Substitutions in an antibody Fv directed at a nuclear transport factor 2 family protein

The target is a nuclear transport factor 2 family protein from Cytophagales, with the sequence: MSTLEEIQLVEQRLREAMLGSNIEELDALLSDELLVTGPDGKLVGKADDLAAHRTGIVRIESMVPQETIIKILPETAVVFALMAMQGFIQDQAFAGLYRYTRVWSRQTGNWQIVAAHISPAT

The starting Fv, numbered sequentially along each chain, is: VH: EVQLVQSGAEVKKPGSSVKVSCKASGGSSKITSYSWVRQAPGQGLEWMGGIVTMFNQANYAQKFQGRVTITADESTSTAYMELSSLRSEDTAVYYCARAGSDPPGVFIWGQGTLVTVSS VL: NFMLTQPHSVSESPGKTVTISCTRSSGSISSVFVYWYQQRPGSAPTTVIYRNNERPSGVPDRFSGSIDSSSNSASLTISGLKTEDEADYYCQSLDLTLPVRVFGGGTKLTVL

Predicted complex (target, then binder):
């Protein structure tokens, strides 16, 4: 399996894990050192993200990739994904088009996300 | 635990606007939402709208669509509700609510803000 | 949109049990969470039941919530009634397709 194919696979696993709030998969795919810059400019760590899924605060109803660009580097990949998303935060709805930048690292032997940024696209 | 303190009572003329603030203190969740609920004298609770702060995404009850604007400033932990084109029927106590941190998802309510609309 | 219908008032004696109903007019009540709020005169509401049947810290275990899918209703049950339970009680549910929250009309509980 090529590195590109590996990244496409972990990206699909991530989408499925987010949609299903699959804590075990999210724990495997997220680095313990993960930081995500949200659309509000605030940083969210792995513990916050897992807790939001575990408690049902976050519930994602759909995630549909519109565009995906994958840049392969040594032991690293950078993914730029345009996502149509909708869901709920504490039962309050959100929907829109968002640009993700995700950094995947294989330094631990498995692909994990070490950094991400979410921006509104519209 | 999260505590919500709202701005003081206001007296407004018909046709004007009011902006009520709701400042949160305590709490640890960065992934949250605020709701605004009003209660006219002798009446029940009526949901006006809410905001998902992370995505800056507000939703409004159809009755208030076009007259209400809900915003949040997470740097000051403050949510705002602005209601325009006020009528005498808008006289009510306006409450904000936000989920507490323990347990997550349980609403904590502000003390309420009385808005009186009279000519 | 849907409506949540509650009795306008209920009354019962101290030490007894009361049940306040909350009936949803359309859409399944069991597909979403129901919340219950207590409001004393002149005060803000407080949450007594969340996610159908869970109690926040500090709410006595004599408060309980339940869902009945066959009647499309939720219930708040208060056992061992005390005079401090005298308040207005509101149920709340969601419409996830038009993302709105809906409150019931409220129930005045009198403890005689």
């Amino acid at each position: 399996m090529s590195t590109l194919e590996e990244i496409q696979l972990v990206e699909q696993r991530l989408r499925e894990a987010m949609l299903g709030s699959n804590i075990e998969e999210l724990d495997a795919l997220l680095s313990d050192e993960l930081l995500v810059t949200g659309p509000d400019g605030k940083l969210v760590g792995k513990a916050d993200d897992l807790a939001a899924h575990r408690t049902g605060i976050v519930r994602i109803e759909s995630m549909v990739p519109q565009e995906t660009i994958i840049k392969i580097l040594p032991e690293t990949a950078v993914v730029f994904a345009l996502m149509a998303m909708q869901g709920f935060i504490q039962d309050q709805a959100f929907a829109g088009l968002y640009r993700y930048t995700r950094v995947w690292s294989r330094q631990t032997g498995n692909w994990q996300i070490v950094a991400a940024h979410i921006s509104p696209a519209t | 635990e999260v505590q919500l303190v709202q701005s003081g009572a206001e007296v407004k003329k018909p046709g004007s606007s009011v902006k009520v603030s709701c400042k949160a203190s305590g709490g640890s969740s960065k992934i949250t939402s605020y709701s605004w609920v009003r209660q006219a004298p002798g009446q029940g609770l009526e949901w006006m709208g809410g905001i998902v702060t992370m995505f800056n995404q507000a939703n409004y009850a159809q009755k208030f669509q076009g007259r209400v604007t809900i915003t949040a400033d997470e740097s000051t932990s403050t949510a705002y509700m602005e209601l325009s084109s006020l009528r005498s029927e808008d006289t009510a106590v306006y409450y904000c609510a936000r989920a507490g941190s323990d347990p997550p998802g349980v609403f904590i309510w502000g003390q309420g803000t009385l808005v009186t609309v009279s000519s | 949109n849907f409506m949540l219908t509650q009795p306008h008032s209920v009354s019962e004696s101290p030490g007894k049990t009361v049940t306040i109903s909350c009936t949803r007019s359309s859409g399944s009540i069991s597909s979403v969470f129901v919340y219950w709020y207590q409001q004393r005169p002149g005060s803000a509401p407080t949450t007594v039941i969340y996610r159908n049947n869970e109690r926040p810290s500090g709410v006595p275990d004599r408060f309980s919530g339940s869902i009945d899918s066959s009647s499309n209703s939720a219930s708040l049950t208060i056992s061992g009634l005390k005079t401090e339970d005298e308040a207005d009680y509101y149920c709340q549910s969601l419409d996830l397709t038009l993302p709105v929250r809906v409150f019931g009309g409220g129930t005045k509980l009198t403890v005689l």

All structures and effects on binding described here are computed by a model rather than measured.

1. Light-chain P99L, in CDR-L3, is predicted to reduce binding relative to the starting design. Neither the proline nor the leucine form can be placed reliably on the target, so contacts offer no explanation. The starting design remains the incumbent, the best design so far and the parent of the next variant.

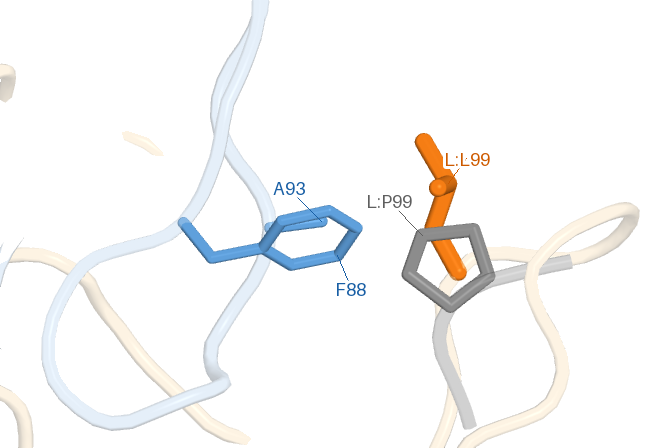
Light-chain P99L near target F88 and A93, with the old side chain in gray, the new one in orange and target residues in blue. Dashes in these pictures mark polar contacts in a single prediction; a bond that most other predictions lack is treated as absent in the text.

2. Heavy-chain A99L, in CDR-H3, is a predicted regression from the incumbent. Leucine needs considerably more room than alanine, but with the binding geometry uncertain before and after, the loss cannot be traced to a particular contact. The alanine stays.

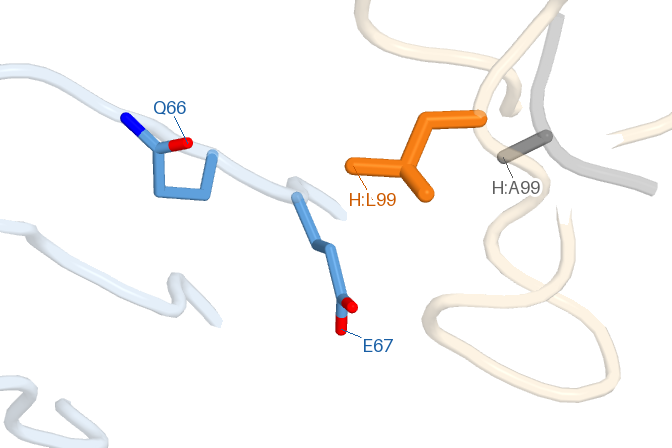
Heavy-chain A99L with target Q66 and E67, the old binder superimposed on the new pose.

3. The Fv bearing heavy-chain N59S, in CDR-H2, is expected to bind less well than the incumbent. Serine remains polar but has a shorter reach than asparagine. Whether that matters here is unclear, since neither complex is modelled with confidence, and the substitution is dropped.

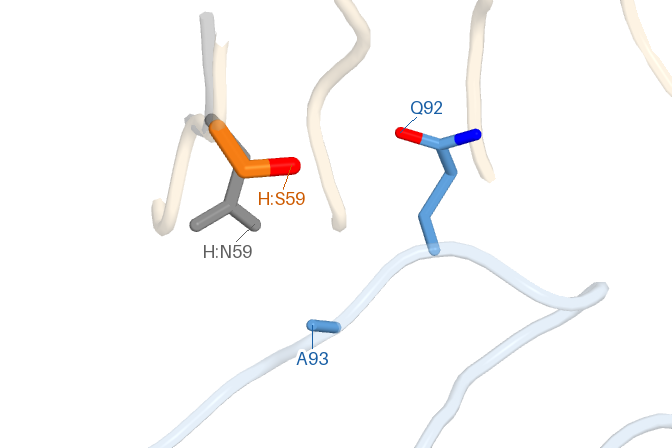
Heavy-chain N59S with target Q92 and A93.

4. Were the Fv to take on heavy-chain K30V, in CDR-H1, the predicted result would be an improvement in binding. The lysine form has no dependable placement, whereas the variant adopts a defined one with the valine against target V44. Exchanging a long, charged side chain for a compact nonpolar one plausibly lets the loop approach this hydrophobic strand residue. The variant becomes the incumbent.

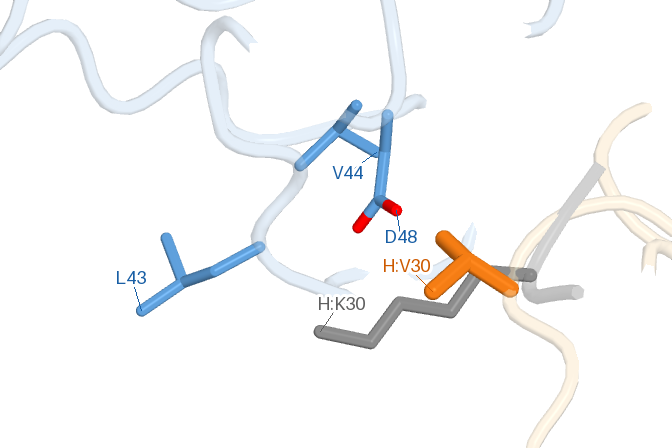
Heavy-chain K30V with target L43, V44 and D48.

5. Heavy-chain M54H and Q57L, made together in CDR-H2, are modelled as strongly affinity-reducing. In the incumbent, heavy-chain M54 rests on target P39 and heavy-chain Q57 on target F94, while the variant has no reliable binding geometry. Histidine is more polar and less pliable than methionine, and leucine lacks the hydrogen-bonding amide of glutamine. Either change could be responsible, and neither is kept.

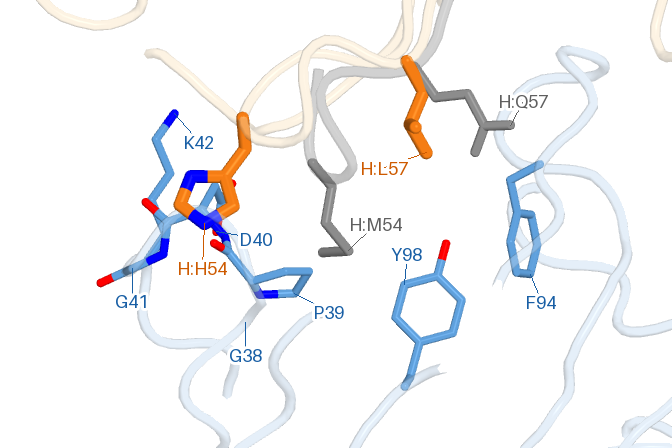
Heavy-chain M54H and Q57L, superimposed on the earlier design's pose, with target G38 to K42, F94 and Y98.

6. For heavy-chain F55Y, also in CDR-H2, the computation gives much weaker binding. The phenylalanine sits among target P39, I89, F94 and Y98, a largely hydrophobic cluster, and with tyrosine the placement of the Fv becomes uncertain. Because the residues differ only by a hydroxyl, the likely inference is that the site lacks either room or a hydrogen-bonding partner for that group. Phenylalanine is retained.

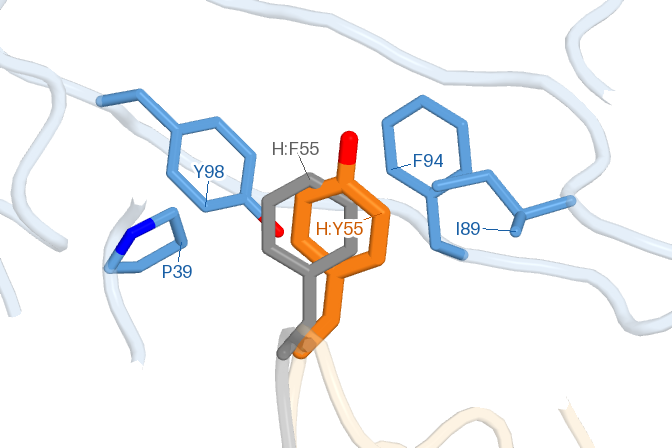
Heavy-chain F55Y, superimposed on the earlier design's pose, with target P39, I89, F94 and Y98.

7. Combining heavy-chain V52W in CDR-H2 with light-chain L94H in CDR-L3 is predicted to reduce binding. The incumbent's valine lies against target I89 and Q92, and its leucine against target D91, but the variant's contacts cannot be assigned with confidence. The large indole may crowd the target strand, or histidine may be a poor substitute for aliphatic packing. These effects cannot be separated, and the incumbent stands.

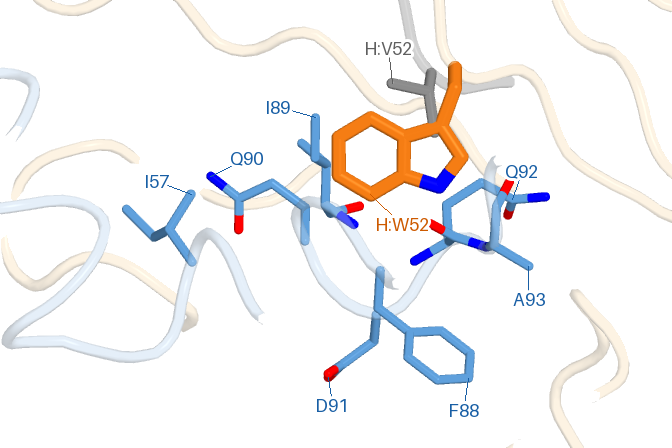
Heavy-chain V52W, superimposed on the earlier design's pose, with target I57 and F88 to A93.

8. Heavy-chain I31V, in CDR-H1, is a large predicted regression from the incumbent. The isoleucine meets target I57 through its side chain and hydrogen-bonds to target Q90 through its backbone, whereas the valine form has no well-defined position on the target. Valine offers the same backbone groups but is one carbon smaller, which suggests that the full reach of isoleucine matters. The substitution is discarded.

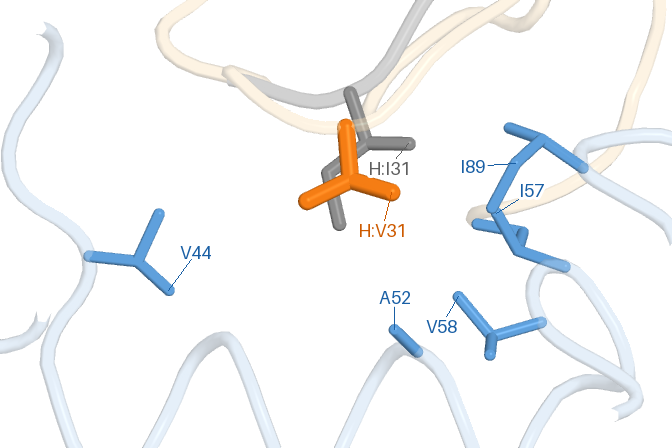
Heavy-chain I31V with target V44, A52, I57, V58 and I89.

9. The Fv bearing heavy-chain V52L alone is expected to bind far less well than the incumbent. The valine's packing against target I89 and Q92 gives way to an uncertain complex. Leucine is also nonpolar, so the difficulty probably lies in shape, as it is longer and branches farther from the backbone. Valine is kept.

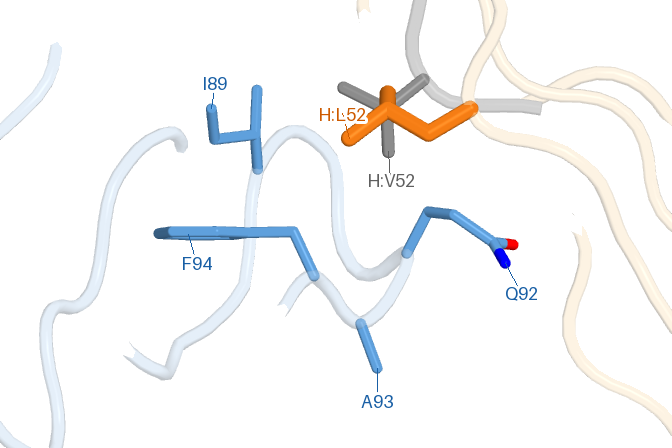
Heavy-chain V52L with target I89, Q92, A93 and F94.

10. Were the Fv to take on heavy-chain V52G and F55Y together, the predicted result would be a severe loss of binding. Both original residues touch target I89 and its neighbours, and the variant cannot be positioned reliably. Glycine removes a packing side chain altogether, but the tyrosine alone is already very damaging in variant 6, so the cost of glycine remains unknown. The incumbent is unchanged.

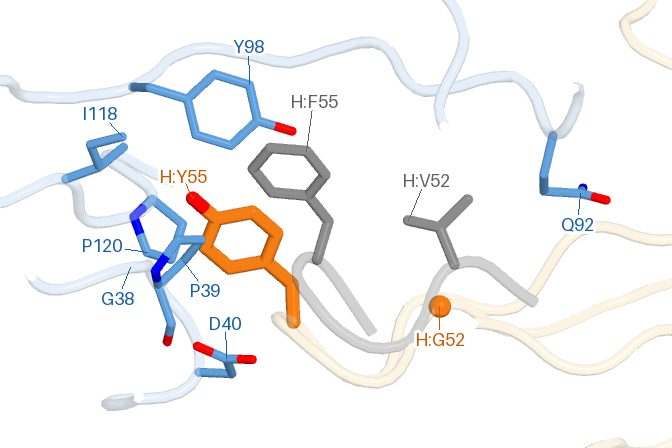
Heavy-chain V52G and F55Y, superimposed on the earlier design's pose, with target G38 to D40, Q92, Y98, I118 and P120.

11. Light-chain P99L, now in an Fv carrying heavy-chain V30, is modelled as strongly affinity-enhancing. Proline touches only target A93, whereas leucine extends along the strand over A93, F94 and A95. Elsewhere, heavy-chain F55 reaches target I118, heavy-chain Q57 hydrogen-bonds to target Y98, and heavy-chain S33 trades packing against target Q90 for a hydrogen bond to its backbone. Heavy-chain G100 loses its backbone hydrogen bond to target Q90, and heavy-chain V30 leaves target V44. The same substitution is unfavourable in variant 1, whose background differs only at heavy-chain position 30, so the leucine may help only once the Fv has a settled orientation. This variant becomes the incumbent.

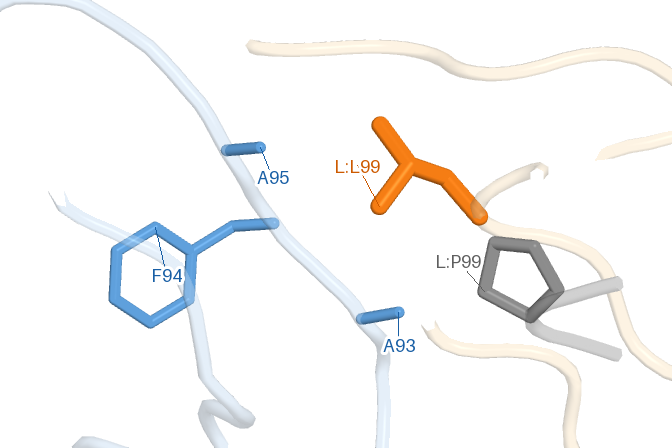
Light-chain P99L with target A93, F94 and A95.

12. For light-chain F33L, in CDR-L1, the computation gives much weaker binding. Phenylalanine lies against target R59, while leucine only grazes target R59 and D91. Light-chain L96 also parts from target Q86, and light-chain L99 from target A95. At target Q90, the hydrogen bond from heavy-chain S33 disappears and that from heavy-chain G100 returns. A flat aromatic face probably supports the arginine better than a branched side chain does, and may thereby steady the light chain. The phenylalanine stays.

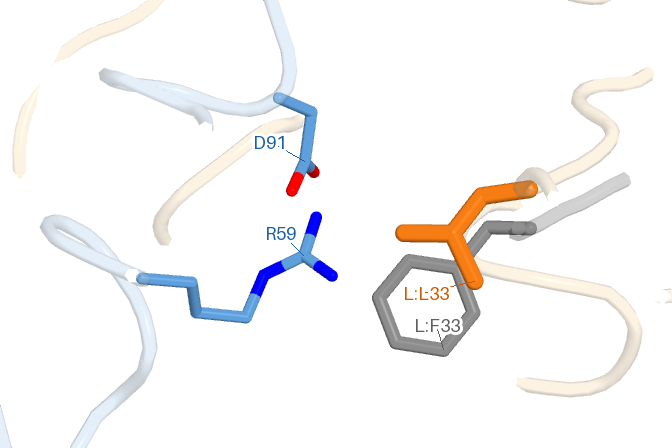
Light-chain F33L with target R59 and D91.

13. Light-chain L99T is predicted to reduce binding sharply. Threonine keeps the contact with target A93 but gives up F94 and A95, returning to the footprint of proline. Heavy-chain F55 loses target I118, heavy-chain G100 again replaces heavy-chain S33 in hydrogen bonding to target Q90, and a new contact between heavy-chain E74 and target K42 does not compensate. The shorter, more polar side chain appears unable to cover the strand, and leucine is retained.

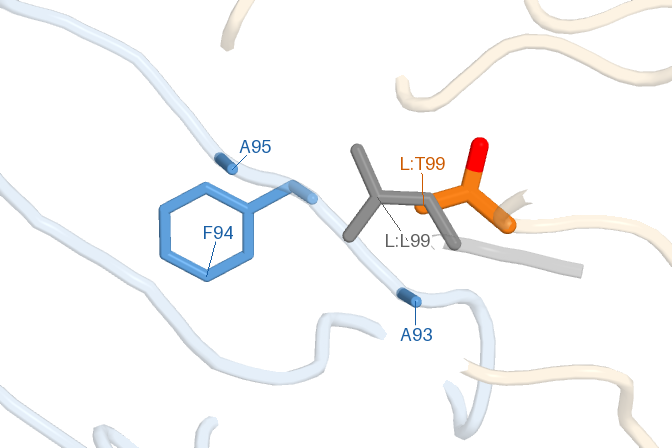
Light-chain L99T with target A93, F94 and A95.

14. Heavy-chain V30Y in CDR-H1, together with heavy-chain M54Y in CDR-H2, is a predicted improvement on the incumbent. The valine has no persistent target contact at this stage, whereas tyrosine reaches target V44. The methionine touches only target P39, and its replacement spreads over target G38, P39 and I118. Heavy-chain G100 also recovers its backbone hydrogen bond to target Q90, now alongside the bond from heavy-chain S33. Both rings plausibly add useful packing surface, although neither can be credited separately. The pair is carried forward.

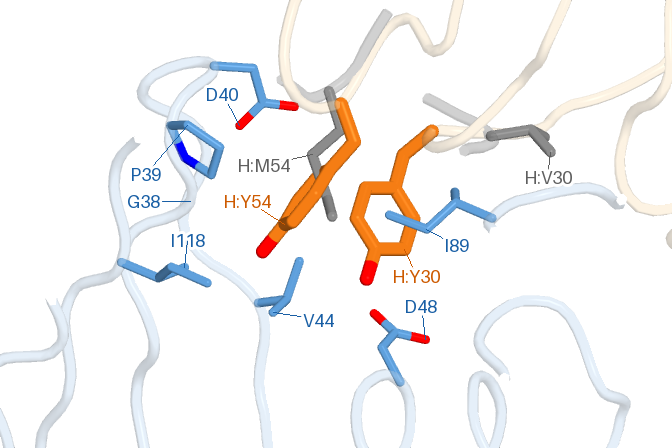
Heavy-chain V30Y and M54Y with target G38, P39, D40, V44, D48, I89 and I118.

Variant 14 is the best design overall. It differs from the start by heavy-chain K30Y and M54Y and light-chain P99L, has a confidently modelled interface, and is predicted to bind far better.

Its sequence is: VH: EVQLVQSGAEVKKPGSSVKVSCKASGGSSYITSYSWVRQAPGQGLEWMGGIVTYFNQANYAQKFQGRVTITADESTSTAYMELSSLRSEDTAVYYCARAGSDPPGVFIWGQGTLVTVSS VL: NFMLTQPHSVSESPGKTVTISCTRSSGSISSVFVYWYQQRPGSAPTTVIYRNNERPSGVPDRFSGSIDSSSNSASLTISGLKTEDEADYYCQSLDLTLLVRVFGGGTKLTVL

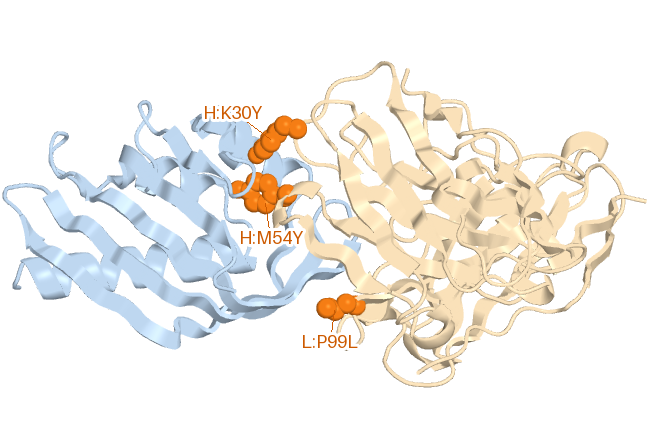
The whole final complex, with the target in pale blue, the Fv in pale orange and the side chains that differ from the start as orange spheres.

Against this target, the predictions favour closely fitted hydrophobic and aromatic side chains. Heavy-chain F55 occupies the cluster formed by target P39, I89, F94, Y98, I118 and P120, with compact heavy-chain V52 against target I89 and Q92, and heavy-chain I31 reaching target I57. The light chain does best with an aromatic ring at position 33 against target R59 and, once heavy-chain K30 has been replaced, a leucine at position 99 along target A93 to A95. Tyrosines at heavy-chain positions 30 and 54 are favoured as a pair.

Polar contacts complete the modelled interface, although most are not tested by substitution. Target Q90 is hydrogen-bonded by heavy-chain I31, S33, G100 and G105, largely through their backbones. Target D91 forms a hydrogen bond with light-chain Y35 and a salt bridge with light-chain R51, while heavy-chain Q57 and N59 bond to the target backbone at A95 and A93, respectively.

In the heavy chain, the predictions disfavour lysine at position 30, a shortened side chain at 31, a longer one at 52 and an added hydroxyl at 55. In the light chain, they disfavour leucine at 33 and threonine at 99. Several of these exchanges look conservative, so the preference seems to be for particular side-chain shapes as much as for hydrophobicity.